# Mutating a minibinder against UPF0102 protein HNQ40_001247

The target is UPF0102 protein HNQ40_001247 from Phycisphaeraceae.

Target sequence: MFQRFAHLFVAPMRGAHRRRGRAGEHLAAQHLKKHGYRVLARNLRNRFGEIDLLALAPDGRTVVVVEVKAGSANERFPPELHVTPAKQRKIVALTAQLARRYRLTDRPFRFDVIAVEFPEQGDPVIRHHVGAFASRV

Starting binder: MIKISYLIFLIKGDEVTAVFIRHNEKGKLEFEDRDVTDEFLKKLLKKALTDEEFKKKLKEELRKAAEEVGIEISNIKIYEED

Here is the predicted structure of the unmutated complex.
């Protein structure tokens, strides 16, 4: 019996390490890399909000802004219906600033959603929704 | 008995985070992260990244340790972050 490890399982600590999306973000990033994307940045923030992942598509030209959603297997609502016009404008504004910072201003932009499902039994399931909405930056 | 759907170890250099995932009574996910501070456990987890037989044994021992304190874990995953 590994009693040395018992403290790992004692009542959860409250603290700054409570992050809803970290495991989902990791799995989404691995999915992108396996499918020929180049992850440029993670967890980008400014006064407009946050972007979970910024990547270059396999074509080497398209810049992809990725929102990662983690949920149970019963989530059926289409991801594009969760992005309001106001949220889209904020994402576009943040994306434009990041494109200048990374010198990608003349490239097409694409907005994807990656849903990471954690069923009660079995392995996590990745669903990649390419082009959840389109915008020119 | 407390049921945990996933225990996920994220290894980044010398830092290891344990992510606990459970489904609440409404079927929604609840997440909790803890830093792994035990240096011996970190060493074992790093070895598990490259030794599949050792990984299986480590997962079994972790599941047993959890059961000793009333926790049932369905899935254990060990990942390396770059």
């Amino acid at each position: 019996m590994f009693q040395r490890f018992a403290h790992l399982f004692v009542a959860p600590m409250r603290g700054a390490h409570r992050r809803r999306g970290r495991a989902g973000e990791h799995l989404a990033a691995q999915h992108l890399k396996k499918h020929g994307y180049r992850v440029l940045a993670r967890n980008l923030r400014n006064r407009f909000g946050e972007i979970d992942l910024l990547a270059l598509a396999p074509d080497g030209r398209t810049v992809v802004v990725v929102e990662v959603k983690a949920g149970s297997a019963n989530e059926r609502f289409p991801p594009e219906l969760h992005v309001t016009p106001a949220k889209q404008r904020k994402i576009v504004a943040l994306t434009a600033q990041l494109a200048r910072r990374y010198r990608l201003t003349d490239r097409p932009f694409r907005f994807d959603v990656i849903a990471v499902e954690f069923p009660e039994q079995g392995d996590p399931v990745i669903r990649h929704h390419v082009g959840a909405f389109a915008s020119r930056v | 008995m407390i049921k945990i759907s996933y225990l996920i170890f994220l290894i980044k250099g010398d830092e290891v985070t344990a992510v606990f995932i459970r489904h609440n009574e409404k079927g929604k996910l609840e997440f909790e992260d803890r830093d792994v501070t035990d240096e011996f456990l970190k060493k074992l987890l790093k070895k598990a990244l490259t030794d599949e037989e050792f990984k299986k044994k480590l997962k079994e021992e972790l599941r047993k340790a959890a059961e000793e304190v009333g926790i049932e874990i369905s899935n254990i995953k060990i990942y390396e972050e770059d």

Every structure and outcome here comes from structure prediction, and no binding has been measured.

1. With the starting binder as the reference, what do Glu68→Phe, Ile71→Val, Tyr79→Arg and Glu81→Ala do? The mutant ranks far worse. Ala81 loses the salt bridge to target Arg22, and Val71 leaves target Phe9 for Pro12. These losses may outweigh new contacts from Phe68 to target Gln3 and Arg79 to target Gln30.

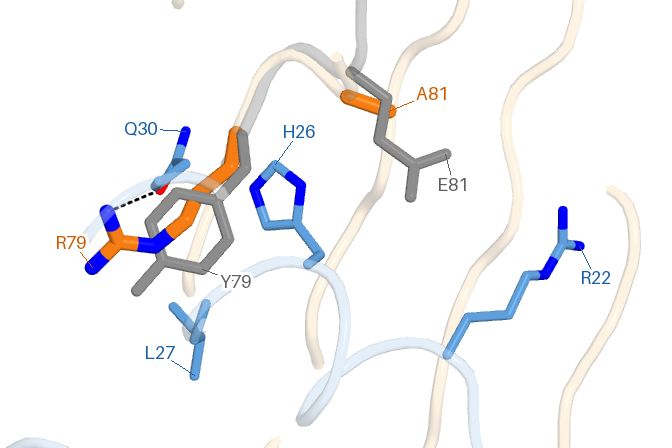
Tyr79→Arg and Glu81→Ala beside target Arg22, His26, Leu27 and Gln30, with old side chains gray, new ones orange and target residues blue. The close-ups each come from a single predicted structure, whose polar contacts are dashed; the text goes by what most predictions agree on, which may be fewer bonds.

2. How do Leu41→Phe and Ile71→Leu fare? They rank about level with the reference and are not kept. Loop residue 41 still meets target Phe5 and adds Leu8, while Leu71 stays against target Phe9. Both mutations preserve hydrophobic contact, which may be why they are tolerated.

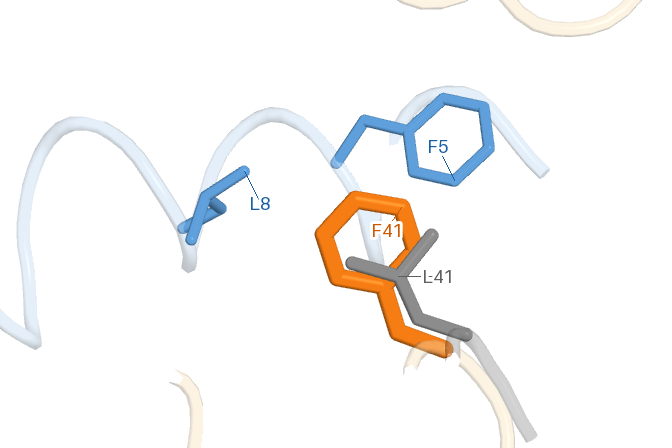
Leu41→Phe beside target Phe5 and Leu8.

3. What follows from Tyr6→Phe, Arg34→Lys, Glu68→Leu and Asn75→Asp? This mutant ranks worse. In the binder's first strand, Phe6 retains the ring contacts with target Phe118, Pro119 and Pro124, but lacks the hydroxyl and loses the hydrogen bonds to the Pro119 and Gly122 backbone. Asp75 also gives up a bond to target Gly122 and brings negative charge near Asp123. Either change could hurt.

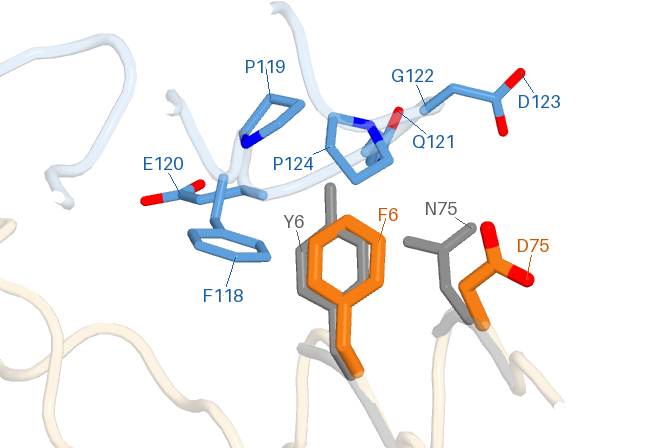
Tyr6→Phe and Asn75→Asp beside target Phe118 through Pro124.

4. What about Arg34→Ala, Leu44→Tyr, Ala65→Leu and Glu81→Phe? The combination ranks worse. From the binder's helices, Tyr44 and Leu65 cover more of the target's N-terminus, including Phe2. However, Ala34 loses a hydrogen bond to the backbone of target Leu8, and Phe81 loses the salt bridge to target Arg22. Extra packing apparently fails to replace these polar links.

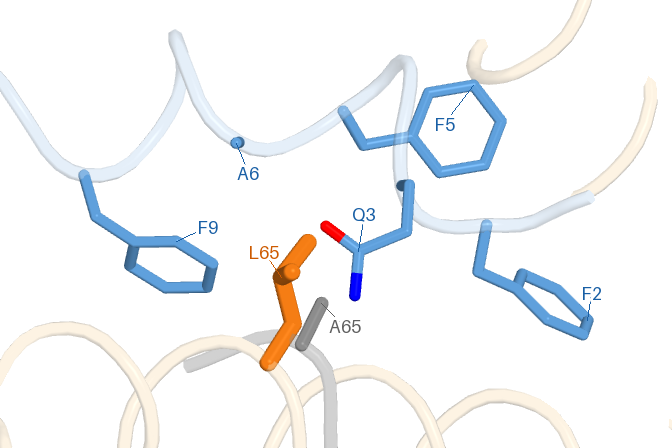
Ala65→Leu among target Phe2, Gln3, Phe5, Ala6 and Phe9.

5. Where do Leu29→Ala, Phe40→Ala, Tyr79→Ser and Glu81→Ala leave the design? It ranks worse. Every side chain shrinks: Ala29 no longer reaches target Phe118, Ala40 releases target Arg4 and Phe5, and Ser79 loses target Leu27, though it hydrogen-bonds to His26. The salt bridge to target Arg22 disappears again, so the cost may be spread across the interface.

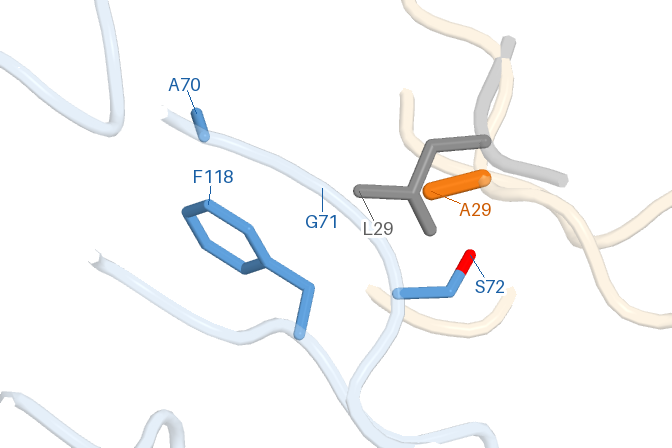
Leu29→Ala near target Ala70, Gly71, Ser72 and Phe118.

6. What happens with Tyr6→Thr, Ile21→Leu, Arg34→Thr and Lys77→Ile? The mutant ranks far worse, and its placement on the target is uncertain. In the reference, Tyr6 and Ile21 lie against target Phe118, Arg34 bonds to the target backbone, and Lys77 pairs with target Asp123. Disturbing them together is plausibly too much.

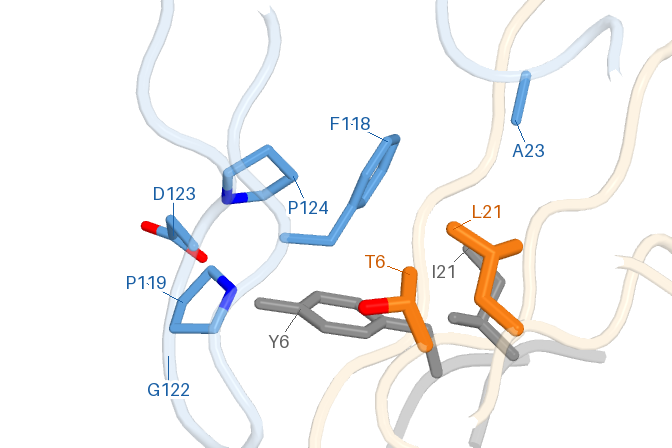
Tyr6→Thr and Ile21→Leu with target Ala23, Phe118, Pro119 and Pro124.

7. How does a mutant with Ser5→Ala and Ile21→Thr compare? It ranks far worse. Ser5 only grazes the target in the reference, whereas Ile21, in the second strand, rests on target Phe118. The smaller, more polar threonine loses that contact, making it the likelier cause, although it is not tested alone.

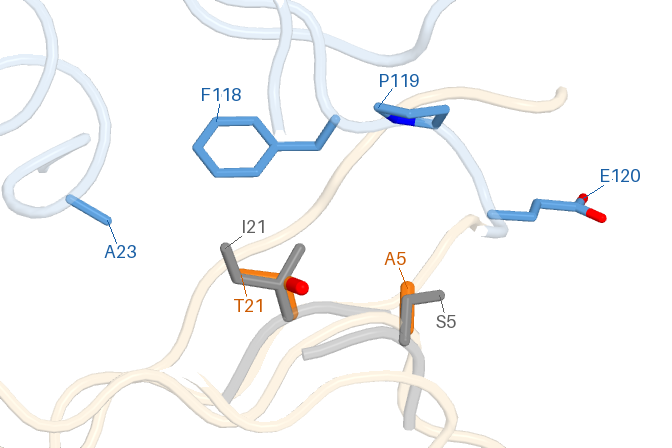
Ser5→Ala and Ile21→Thr near target Ala23, Phe118, Pro119 and Glu120.

8. What do Ile21→Phe and Asn75→Glu produce? The result ranks far worse, with no reliable complex to inspect. The old contacts suggest that a ring at position 21 could crowd target Phe118, while Glu75 could lose the bond to target Gly122 and repel Asp123.

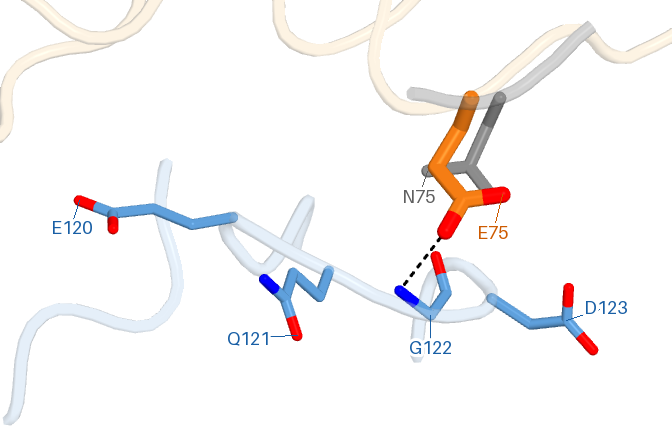
Asn75→Glu with target Glu120 through Asp123.

9. What is the effect of Tyr6→Arg and Asp38→Pro? The pair ranks far worse, and the binder cannot be placed with confidence. Flexible, charged arginine is probably a poor substitute for a ring against target Phe118, Pro119 and Pro124. Proline may also distort the binder loop that meets target Arg4.

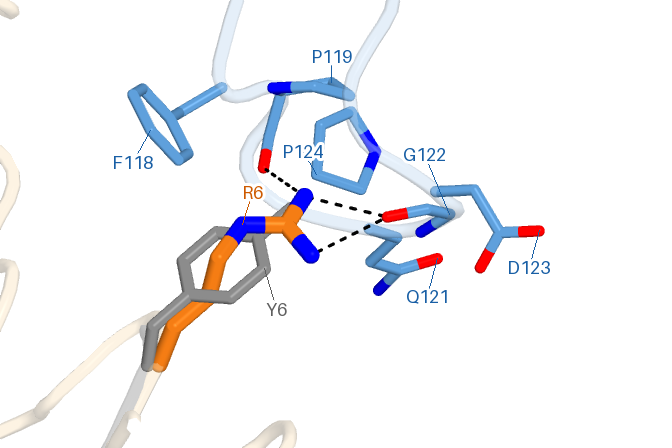
Tyr6→Arg with target Phe118, Pro119, Gly122 and Pro124.

10. How about Leu10→Asp with Val36→Ile? This mutant ranks far worse and has no dependable arrangement on the target. Leu10, in the first strand, lies against target Arg22 and His26 in the reference, while Val36 merely brushes target Leu8. Losing leucine's nonpolar surface may cost more than an acid gains near arginine.

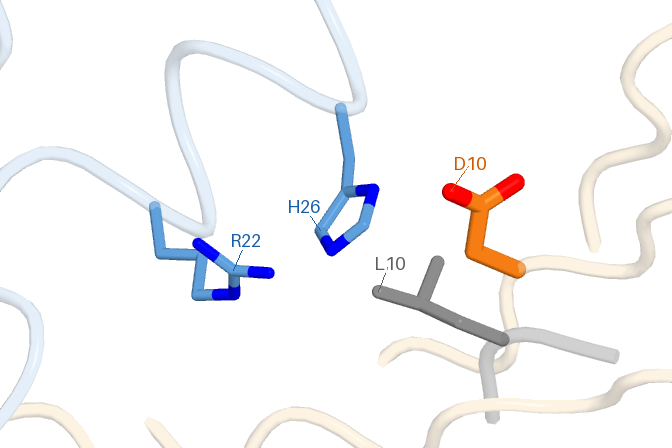
Leu10→Asp with target Arg22 and His26.

11. What comes of Phe31→Gln, Glu32→Lys, Leu41→Asn and Val69→Lys? The mutant ranks better and becomes the reference. In the third strand, Lys32 lies along target Met13, Ala16 and His17 and hydrogen-bonds to the Met13 backbone. Lys69 keeps target Phe9 and adds Ala6, presumably using its long hydrocarbon stem. Gln31 and Asn41 give up packing against target Arg20 and Phe5, respectively. The gains seem to prevail, but no single mutation can take the credit.

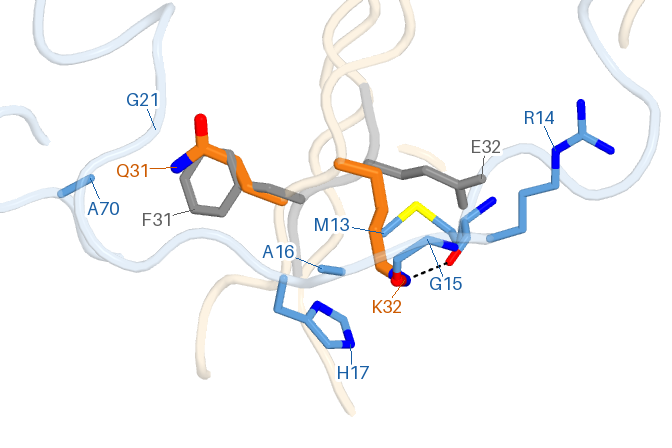
Glu32→Lys and Phe31→Gln beside target Met13 through His17, Gly21 and Ala70.

12. How does the new reference respond to Ser5→Leu, Tyr6→Val, Glu39→Tyr and Glu61→Ala? The mutant ranks far worse. Val6 keeps only target Phe118, losing the prolines and the backbone hydrogen bonds, and binder His23 loses its bond to the Phe118 backbone. New contacts from Leu5 to target Phe118 and Glu120, and from Tyr39 to target His7, appear unable to compensate.

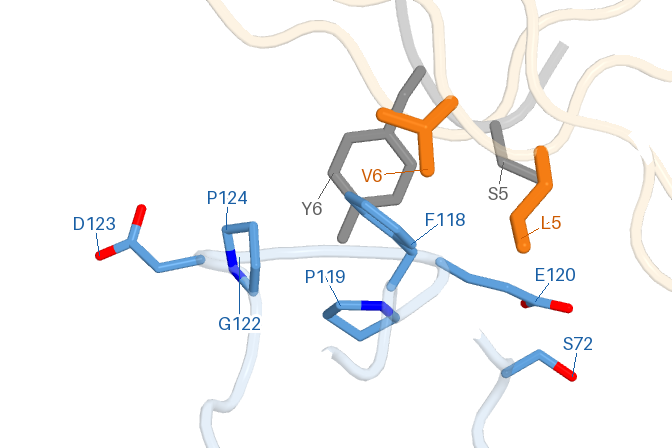
Tyr6→Val and Ser5→Leu near target Phe118, Pro119, Glu120 and Pro124.

13. Where do Asp33→Tyr, Glu61→Asp, Ala65→Met and Ile73→Glu rank? They rank far worse, even though Tyr33 gains contact with target Arg18 and Arg22. Asp61 withdraws from target Phe2 and Phe5, and both Glu73 and binder Ile71 lose target Phe9. Putting a charge at position 73 may disrupt the hydrophobic cluster around that ring.

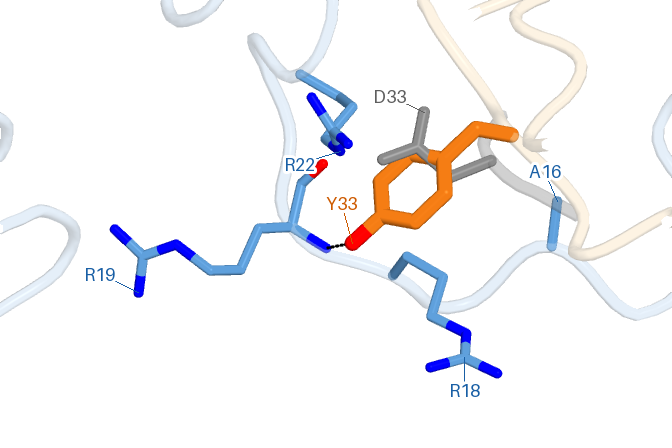
Asp33→Tyr near target Ala16, Arg18, Arg19 and Arg22.

14. What do Asp33→Ser and Ala65→Asp do? The ranking is essentially unchanged, and the reference stays. Ser33 hydrogen-bonds to the backbone of target Arg19. Asp65 keeps target Phe5 and Phe9, bonds to the Phe5 backbone and forms a salt bridge with Arg4. Binder Val19 loses target Ala23, but the contacts do not clearly explain why the additions bring no benefit.

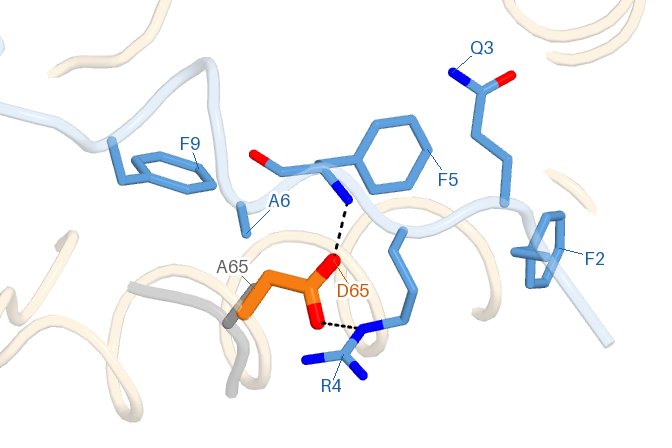
Ala65→Asp among target Phe2 through Ala6 and Phe9.

15. How do Leu29→Ile and Asp33→Glu, both in the third strand, compare? The mutant ranks better, and both mutations are carried forward. Ile29 keeps the same target partners: Ala70, Gly71, Ser72 and Phe118. Glu33, longer by a methylene, settles against target Arg22 and hydrogen-bonds to the backbone of Gly21 and Arg22. That reach is a plausible explanation, though Ile29 may contribute.

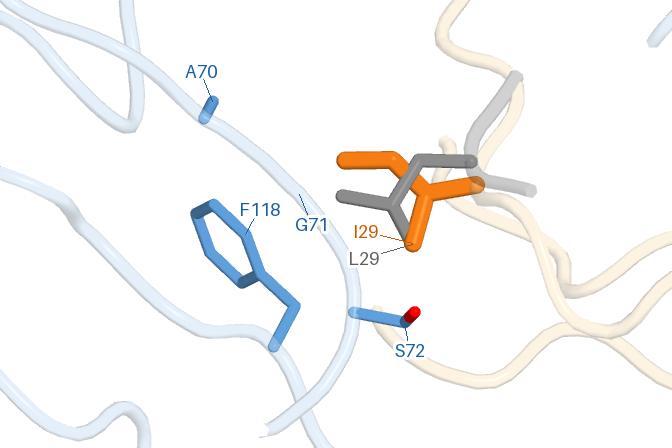
Leu29→Ile beside target Ala70, Gly71, Ser72 and Phe118.

16. What happens with Tyr6→Trp and Ile8→Leu? The mutant ranks worse than the reference. Leu8 still meets target Ala23. Trp6 covers more of the target loop and keeps the hydrogen bond to target Pro119, but both it and binder Asn75 lose their bonds to target Gly122. Binder Ile29 also loses target Phe118, suggesting that the larger ring disturbs the fit.

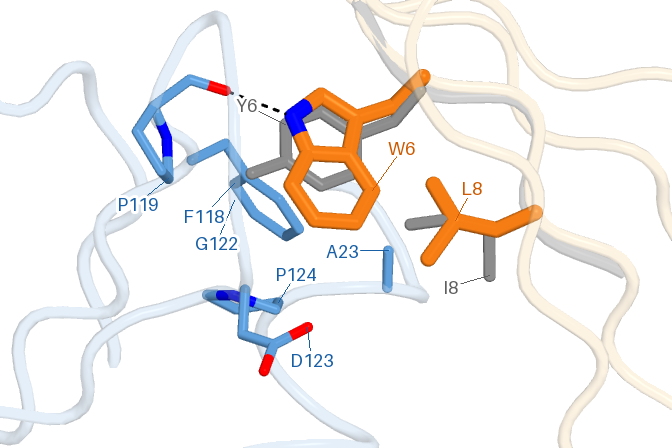
Tyr6→Trp and Ile8→Leu near target Ala23, Phe118, Pro119 and Gly122 through Pro124.

The best design is mutant 15, which ranks far better than the start and has a confidently predicted interface. It carries Leu29→Ile, Phe31→Gln, Glu32→Lys, Asp33→Glu, Leu41→Asn and Val69→Lys.

Final binder: MIKISYLIFLIKGDEVTAVFIRHNEKGKIEQKERDVTDEFNKKLLKKALTDEEFKKKLKEELRKAAEEKGIEISNIKIYEED

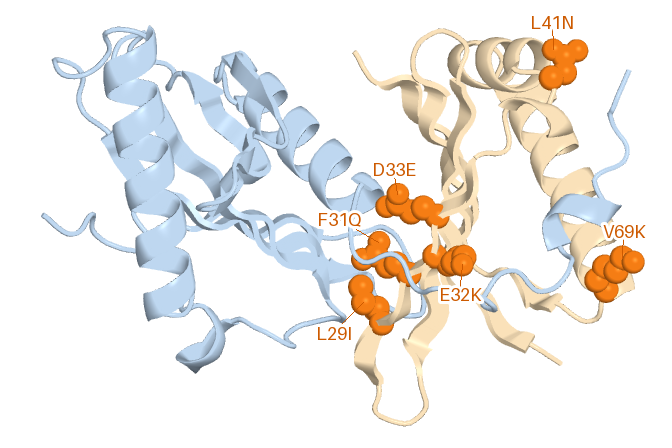
The final complex, with the target pale blue, the binder pale orange and side chains that differ from the start as orange spheres.

What does this target want from a binder? Because the mutations come in groups, preferences at individual positions are inferences. Around target Phe118 and the following loop, the predictions favor binder Tyr6 for its ring and hydroxyl, Ile21 for its hydrophobic shape, a branched aliphatic residue at 29, and neutral Asn75 for its bond to the target backbone.

Around target Phe5, Leu8 and Phe9, they favor a hydrophobic surface that includes binder Phe20, Leu62, Ile71 and Ile73, edged by a hydrogen-bond donor at 34. Binder positions 41, 65 and 69 can accept polar side chains. Along target Met13 through Leu27, they favor the long, charged Lys32 and Glu33, packing from Leu10 and Tyr79, and Glu81 paired with target Arg22.

The predictions disfavor replacing binder Tyr6 or Ile21, removing the acid at 81, and introducing acids at 10, 73 or 75. Added bulk elsewhere does not rescue the mutants that combine it with such changes.